# A minibinder against ribonuclease HI from Aquabacterium

An aspartate on a surface loop marks this site on ribonuclease HI from Aquabacterium. Beside it lie a leucine-rich helix and the exposed edge of a β-sheet. A 73-residue minibinder was mutated against this surface, and each design was compared with the best one so far, called the reference. All structures and effects on binding were computed, not measured, and may be mistaken.

Target sequence: MSDVSLWQLACDGSAVPNPGRQGLAAVLRSPSGERHAQALAWPSSGCNNEAELRALMLGLAMAQAHGARQLQIQTDSSVLVDQLADGRIPTIQRLLPLLQEALNALAGFDQIQWLWVPRHRNAEADALARGVHGLGPKPGRAVGSKKKRRKL

Starting binder: MLLAIRRGDYRLIMVPQSDNRAIVLLSVREGREINQYKPEVEYDVESLRELARRLFEAFIRAMEEEERRRRRQ

Predicted structure:
Amino acid sequence: MSDVSLWQLACDGSAVPNPGRQGLAAVLRSPSGERHAQALAWPSSGCNNEAELRALMLGLAMAQAHGARQLQIQTDSSVLVDQLADGRIPTIQRLLPLLQEALNALAGFDQIQWLWVPRHRNAEADALARGVHGLGPKPGRAVGSKKKRRKL
Amino acid sequence: MLLAIRRGDYRLIMVPQSDNRAIVLLSVREGREINQYKPEVEYDVESLRELARRLFEAFIRAMEEEERRRRRQ
């Protein structure tokens, strides 16, 4: 018996500007607490929702590669939870292929626990994703003051 | 192409694959948590929607029975 079989995944993705450069981050923790993290820029432009889905798929691929069968997914994206777990299929046709890819990846696991969290409780994944865009430490959480970088 | 069924806190999402096969994800919402499961099911394409409804109803019954069993303990 393994009394620790639940892996933990936190993911975050954003397009800066939106639409634009997609920054993806995923942090995976084993049941024993071993940390694995990846961050990268996606090679094509997209919107925030595409980046969130791709960041999730990055994290799912990481979890699969480590042999995870039971996975808790932490996200600050209500779009991911609503559309992949809560049965609120979007009307935006251009996202459907990516949603299907994500659902196919989710089906590779025996059980998924989805946990929506506010952004400040997803800070590690958020910081990694921000690093992809070259956004250094900020004095506060004033997201509006950082929108100037989206023009670049 | 995608089928979603929602009833109370229960969800089914189905993605047809090819022939008579589909991916089925079954979920139960508890506040901010959603627990999602994959059943193994073989499908007849002509009856996919009806099979999805039957699977969904069976899932709900099983989850409700499990909840009652836990409360007795």

In the starting model, binder Arg11 and Arg29 formed salt bridges with that aspartate, target Asp86. Binder Leu2, Ile13, Val15 and Leu25 gathered around target Leu103, while the binder's fourth strand paired with the target's sheet at Ile112 and Trp114. Below, all mutations are in the binder, and residues numbered 69 or higher belong to the target.

## The Asp86 loop and its surroundings

Ile13Arg/Asn35Glu ranked far worse than the starting design and gave no reliable model of the complex. Ile13, in the second strand, had rested against target Leu84, Ala85, Gly87 and Leu103, and Asn35, in the fourth, had hydrogen-bonded to Gln113. A long, charged side chain probably suited the nonpolar setting of Ile13 poorly, although neither mutation was tested alone.

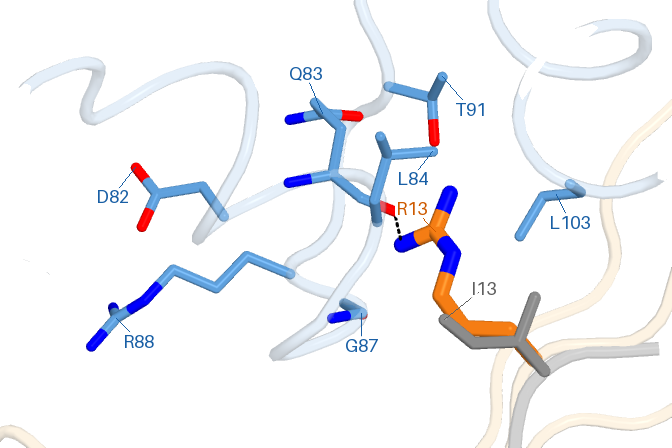
Ile13Arg near target Leu84, Gly87 and Leu103, with the old side chain in gray, the new one in orange and target residues in blue. Only one of the repeated predictions is pictured each time, with dashes for its possible hydrogen bonds; the discussion ignores those that don't recur across predictions.

Arg11Glu caused a large predicted loss, and the binder could not be placed with confidence. From the second strand, Arg11 had engaged Asp86 through both a salt bridge and a hydrogen bond to its backbone. Glutamate could supply neither and would presumably repel the aspartate.

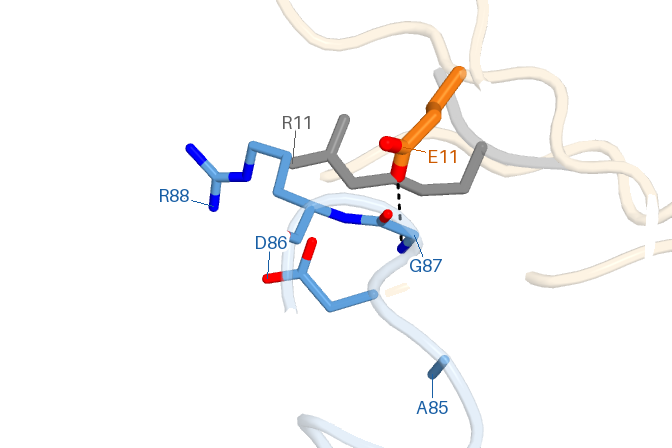
Arg11Glu beside target Ala85, Asp86, Gly87 and Arg88.

Arg32Phe was strongly disfavored by the calculation, again leaving the binding position uncertain. Arg32, in the loop before the fourth strand, had lain against target Trp116. An aromatic ring can pack well on tryptophan, so the contacts did not explain the result.

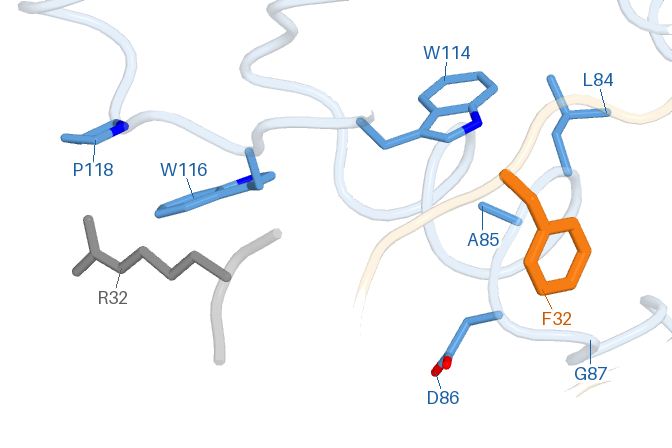
Arg32Phe laid onto the earlier design's pose, near target Trp114, Trp116 and Pro118.

## The Leu103 helix and the sheet edge

Leu25His/Ala62Val was predicted to be advantageous and became the reference. In the third strand, His25 kept the leucine's packing against target Leu103, Leu106 and Ala107 and added a hydrogen bond to the Leu103 backbone. Position 62, in the binder's helix, had no lasting target contact as either residue. Elsewhere, Arg6 gained a salt bridge to Asp86, while the Ile13–Leu84, Arg32–Trp116 and Asn35–Gln113 contacts lapsed. A ring able both to pack and to donate a hydrogen bond plausibly suited this spot, but its effect was not separated from that of Val62.

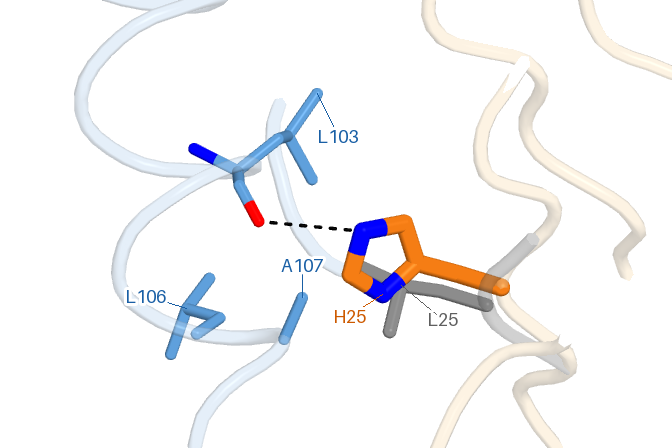
Leu25His beside target Leu103, Leu106 and Ala107.

With Glu33Ile/Lys38Pro, predicted binding was sharply reduced and no dependable pose emerged. Glu33, in the fourth strand, had hydrogen-bonded to target Gln113. Lys38, in the following loop, had made a salt bridge and a backbone hydrogen bond with Asp110. Isoleucine has no polar side-chain group and proline has neither charge nor a backbone NH, so both ends of the strand may have loosened.

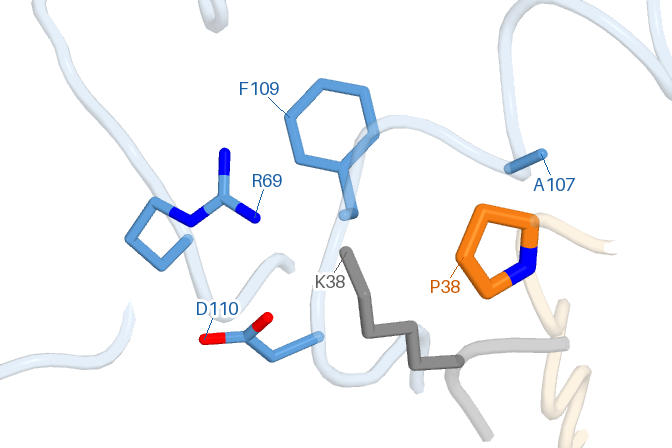
Lys38Pro laid onto the earlier design's pose, near target Arg69, Phe109 and Asp110.

Asp9Asn left predicted binding essentially unchanged and was not kept. Neither residue at this loop position made steady contact with the target, which probably explains why the charge mattered little.

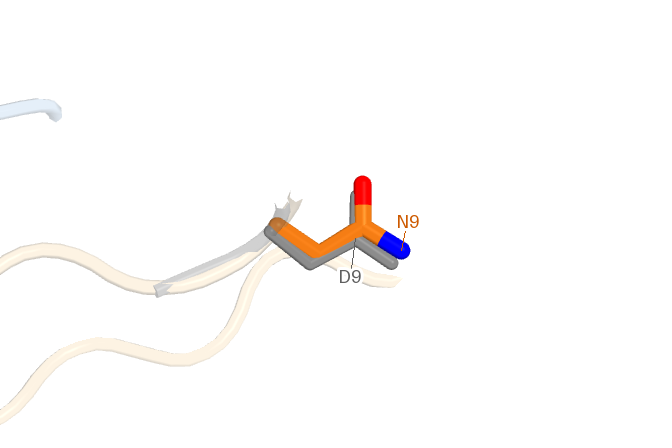
Asp9Asn, with no target residue close enough to be drawn.

Asp9Asn/Gln36Met was predicted to be tolerated, ranking about level with the reference, which was retained. Asn9 again stayed clear of the target. In the fourth strand, methionine gave up the glutamine's hydrogen bonds to Trp114 and the Leu84 backbone, but packed against Ala85, Leu106 and Ile112 and preserved the backbone pairing with Ile112. Nonpolar packing apparently compensated for the lost polar bonds.

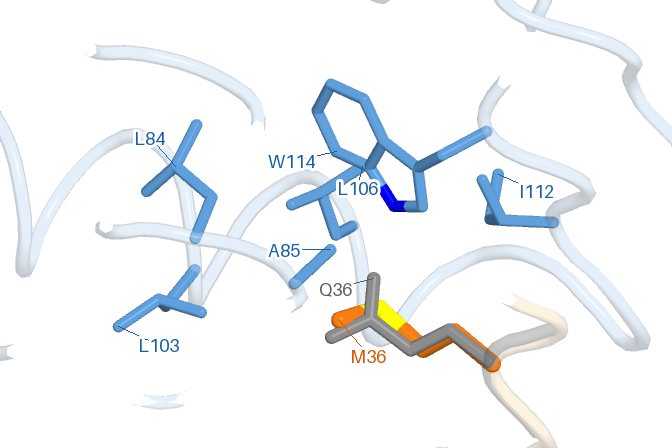
Gln36Met among target Leu84, Ala85, Leu106, Ile112 and Trp114.

Arg32Gly/Lys38Pro/Glu40Phe ranked better, and all three mutations were carried forward. Arg32 had only grazed target residues 114 to 116 in the reference, and neither Gly32 nor position 40, in the fifth strand, made a persistent contact. Pro38 still touched Asp110, without the salt bridge or backbone hydrogen bond, and removed a positive charge from the vicinity of Arg69. These changes offered no clear explanation for the gain, which might have arisen within the binder's own fold.

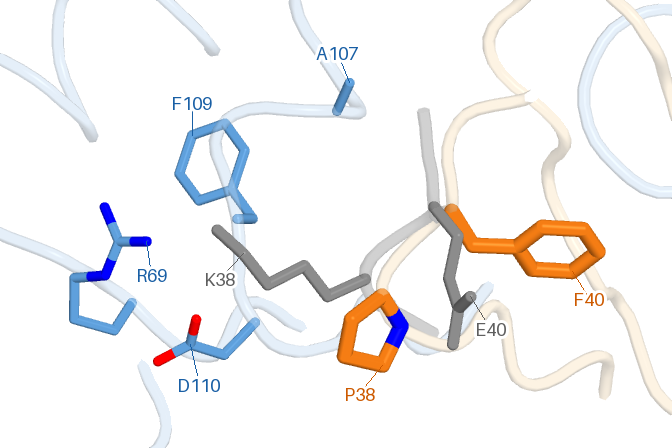
Lys38Pro and Glu40Phe, with target Arg69, Ala107, Phe109 and Asp110.

## Positions away from the contact surface

Glu66Arg was disfavored by the calculation. Neither side chain at this helix position settled against the target. In the new model, Ser27 lost its hydrogen bond to the Ala85 backbone, while Ile13, Ile23 and Gln36 picked up contacts with Leu84, Ala107 and Gln111, respectively. Any effect of the charge reversal was presumably indirect.

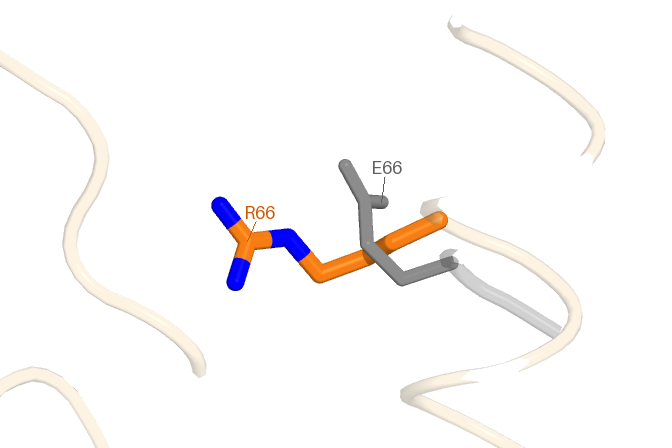
Glu66Arg, with the old binder laid onto the new pose and no target residue close enough to be drawn.

Asp44Pro brought a predicted loss. This loop position also lay off the interface, and the only contact change was added packing of Gln36 on target Trp114. Proline may have strained the binder's loop, but the contacts did not show a cause.

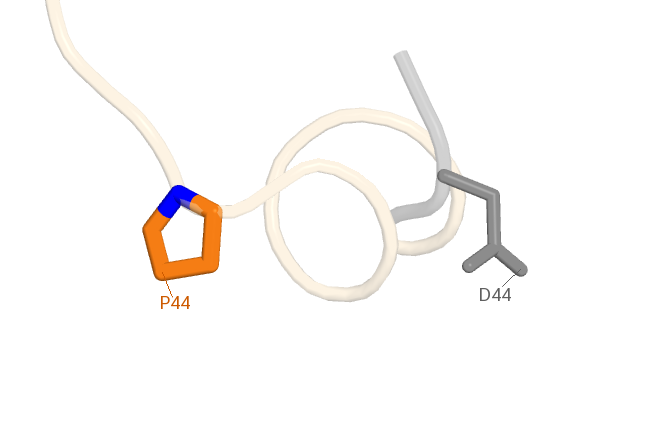
Asp44Pro, with the old binder laid onto the new pose and no target residue within drawing range.

## The hydrophobic patch and the adjoining loop

Leu2Ala/Arg11Met was predicted to be severely damaging and yielded no trustworthy pose. Leu2, near the binder's N-terminus, had covered target Leu96, Leu99, Gln100 and Leu103, a patch that alanine is probably too short to span. Methionine resembles arginine in its long, flexible shape but cannot form a salt bridge with Asp86. Either change could have been responsible.

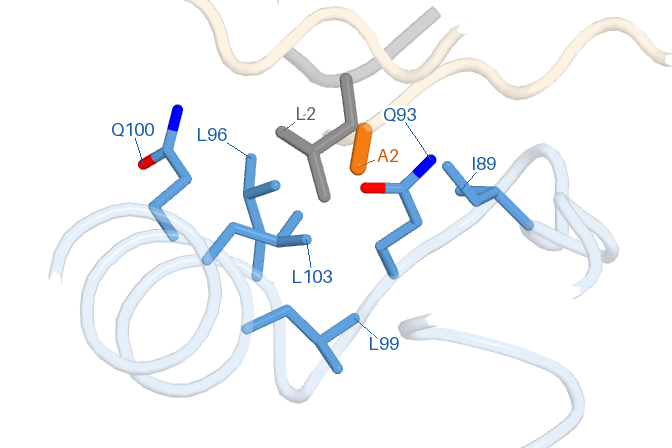
Leu2Ala laid onto the earlier design's pose, near target Leu96, Leu99, Gln100 and Leu103.

Ile13Val/Gln17Leu/Pro38Lys ranked far below the reference, with no well-defined binding position. Ile13 had packed against target Ala85 and Gly87, Gln17 in the same strand had hydrogen-bonded to Asn104, and Pro38 had touched Asp110. Valine would offer less packing surface and leucine could not make the hydrogen bond, but the loss could not be assigned to any one mutation.

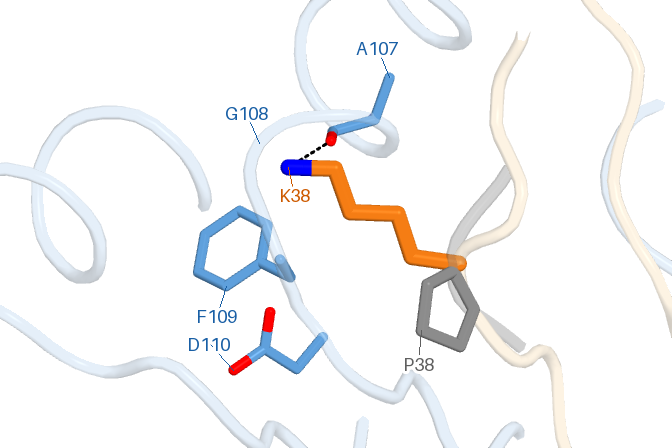
Pro38Lys near target Ala107, Gly108, Phe109 and Asp110.

Ile13Trp greatly reduced predicted binding. The tryptophan retained contact with target Ala85 and Gly87 and also reached Leu84, but binder Leu2 came away from Leu96, Gln100 and Leu103. The bulky ring probably crowded its neighbor off the helix, so that extra local packing came at a greater cost nearby.

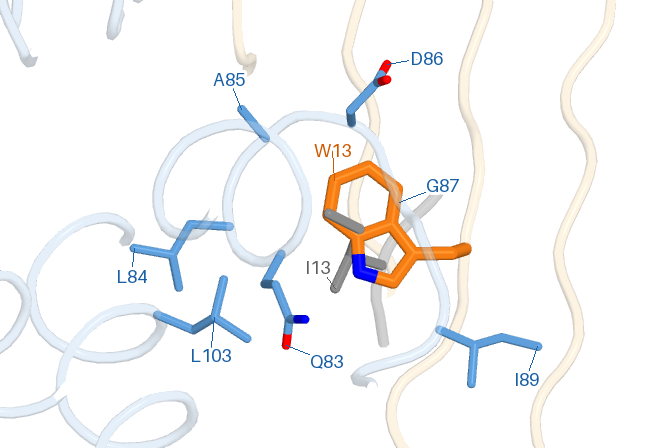
Ile13Trp beside target Leu84, Ala85, Gly87, Ile89 and Leu103.

For Arg11His, the predicted loss was also large. Histidine packed along target residues 85 to 87 and hydrogen-bonded to the Ala85 backbone, but the salt bridge and hydrogen bond to Asp86 were gone. Nearby packing rearranged, with Ala4 leaving Gly87 and Ile13 shifting from Ala85 and Gly87 to Leu84. Shorter and mostly uncharged, histidine seemed unable to stand in for arginine.

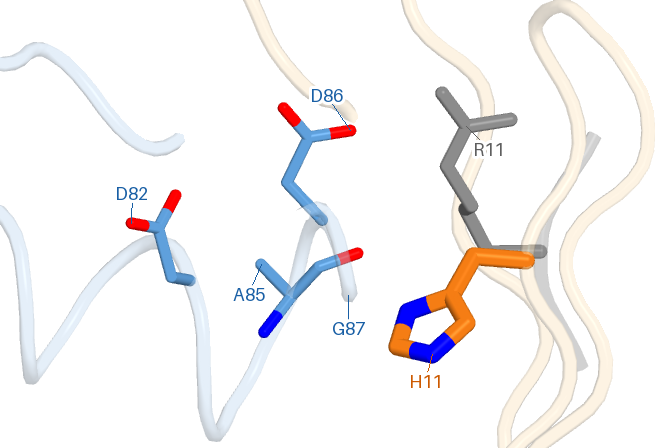
Arg11His beside target Ala85, Asp86 and Gly87.

Leu2Met/Arg11Asn/Val15Leu was heavily disfavored, and its placement on the target was unresolved. The changes at positions 2 and 15 kept hydrophobic side chains where the reference touched target Gln100 and Leu103, although their shapes differed. Asparagine removed the charge facing Asp86. Given the other results at position 11, that was the likeliest cause, though it was not isolated.

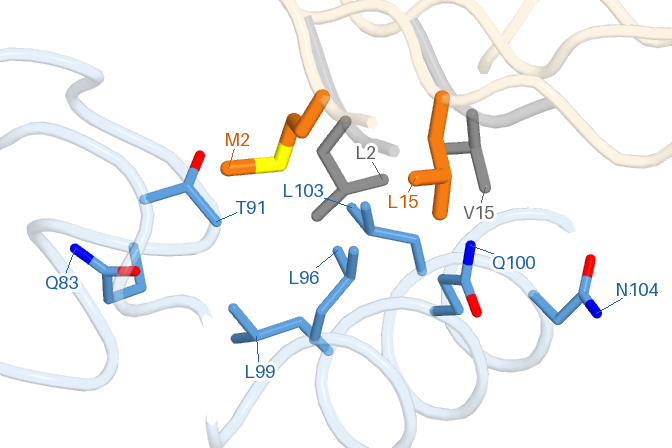
Leu2Met and Val15Leu near target Leu96, Leu99, Gln100 and Leu103.

## The rim of the interface

Pro38Lys on its own improved predicted binding and became the reference. The restored lysine recovered the salt bridge and backbone hydrogen bond with target Asp110, which apparently outweighed its proximity to the like-charged Arg69. This suggested that the earlier gain from Arg32Gly/Lys38Pro/Glu40Phe had come despite the proline, and that lysine was not to blame in Ile13Val/Gln17Leu/Pro38Lys.

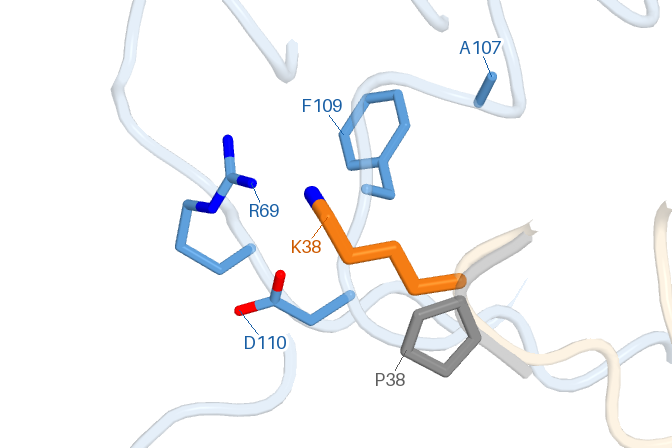
Pro38Lys with target Arg69, Ala107, Phe109 and Asp110.

Asp44Pro, applied to this reference, ranked worse again. Neither residue made sustained contact with the target, so the repeated loss more likely reflected the binder's own conformation than interface chemistry.

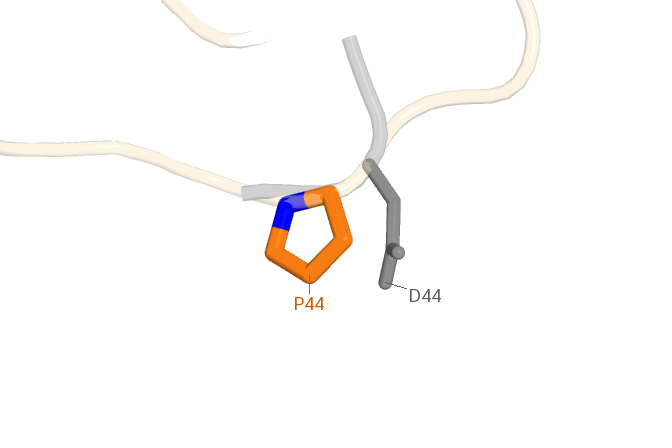
Asp44Pro, shown with the old binder laid onto the new pose and no target residue near enough to draw.

Glu33Ile/Lys38Pro was predicted to be damaging here too, though less so than before. Ile33 packed against target Gln113, which the glutamate had only brushed in this reference. Pro38 again forfeited the polar bonds to Asp110, and His25 lost contact with Leu106, while Gln36 gained packing on Ile112. The direct comparison of lysine and proline at position 38 suggested that the proline accounted for at least part of the loss.

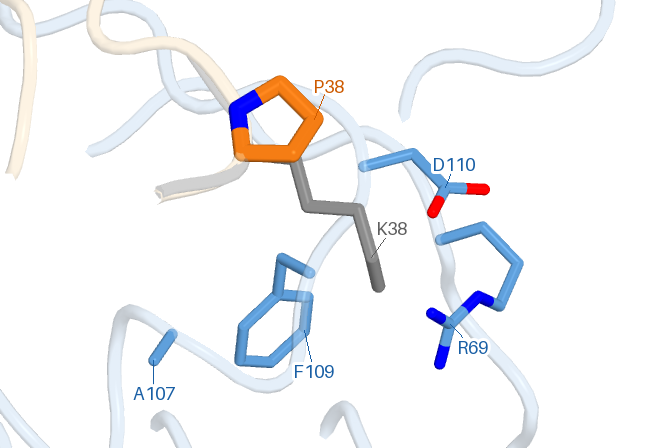
Lys38Pro near target Arg69, Ala107, Phe109 and Asp110.

Met1Gln/Val28Ala/Glu30Arg lowered predicted binding. The N-terminal Gln1 made only glancing contact with target Gln100, and positions 28 and 30, in the third strand, did not engage the target before or after. Tyr37 lost its packing on Gln111, although Ile13, Ile23 and Gln36 gained some elsewhere. Alanine favors β-strands less than valine does and may have weakened the binder's sheet, but the cause remained unclear.

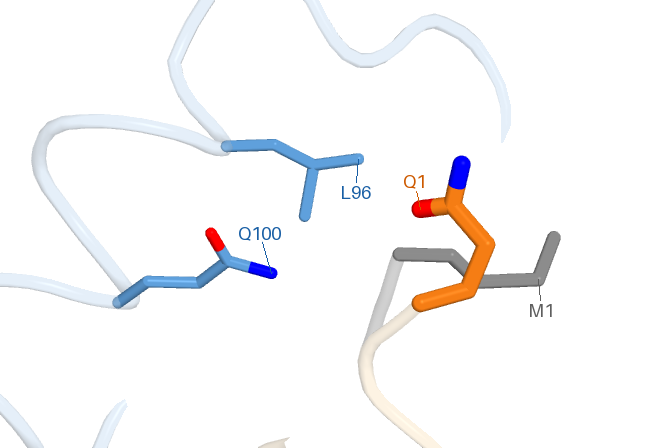
Met1Gln near target Leu96 and Gln100.

## The modelled complex and its requirements

The best design overall carried Leu25His/Arg32Gly/Glu40Phe/Ala62Val, with the original Lys38 restored. It ranked far better than the starting binder, and its interface was predicted with confidence.

Final binder: MLLAIRRGDYRLIMVPQSDNRAIVHLSVREGGEINQYKPFVEYDVESLRELARRLFEAFIRVMEEEERRRRRQ

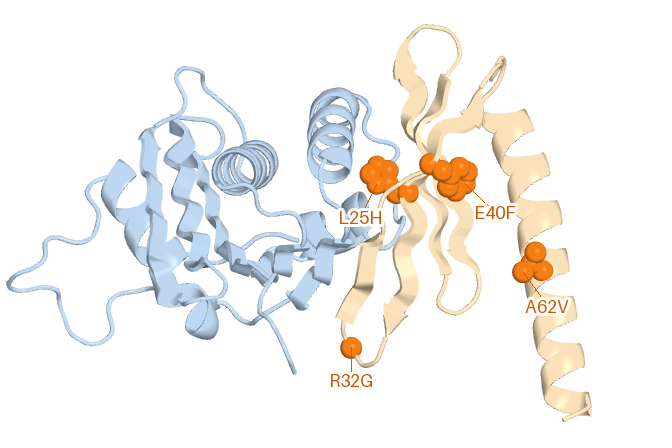
The whole final complex, with the target in pale blue, the binder in pale orange and side chains that differ from the start as orange spheres.

The predictions favored positive charge around target Asp86, supplied by binder Arg6, Arg11 and Arg29. Every design that replaced Arg11 ranked far worse. On the target's helix and the adjoining loop, they favored the moderately sized aliphatic side chains of Leu2, Ile13 and Val15, bordered by hydrogen bonds from His25 to the Leu103 backbone and Gln17 to Asn104. Along the sheet edge, the preferred design paired the backbones of Ile34 and Gln36 with target Trp114 and Ile112 and set Lys38 against Asp110. Position 36 accepted either glutamine or methionine.

The calculations argued against acidic or neutral replacements at position 11, tryptophan at 13, phenylalanine at 32, proline at 38 or 44, and arginine at 66. Gly32, Phe40 and Val62 made no steady target contact and entered only in combination, so their individual value remained uncertain.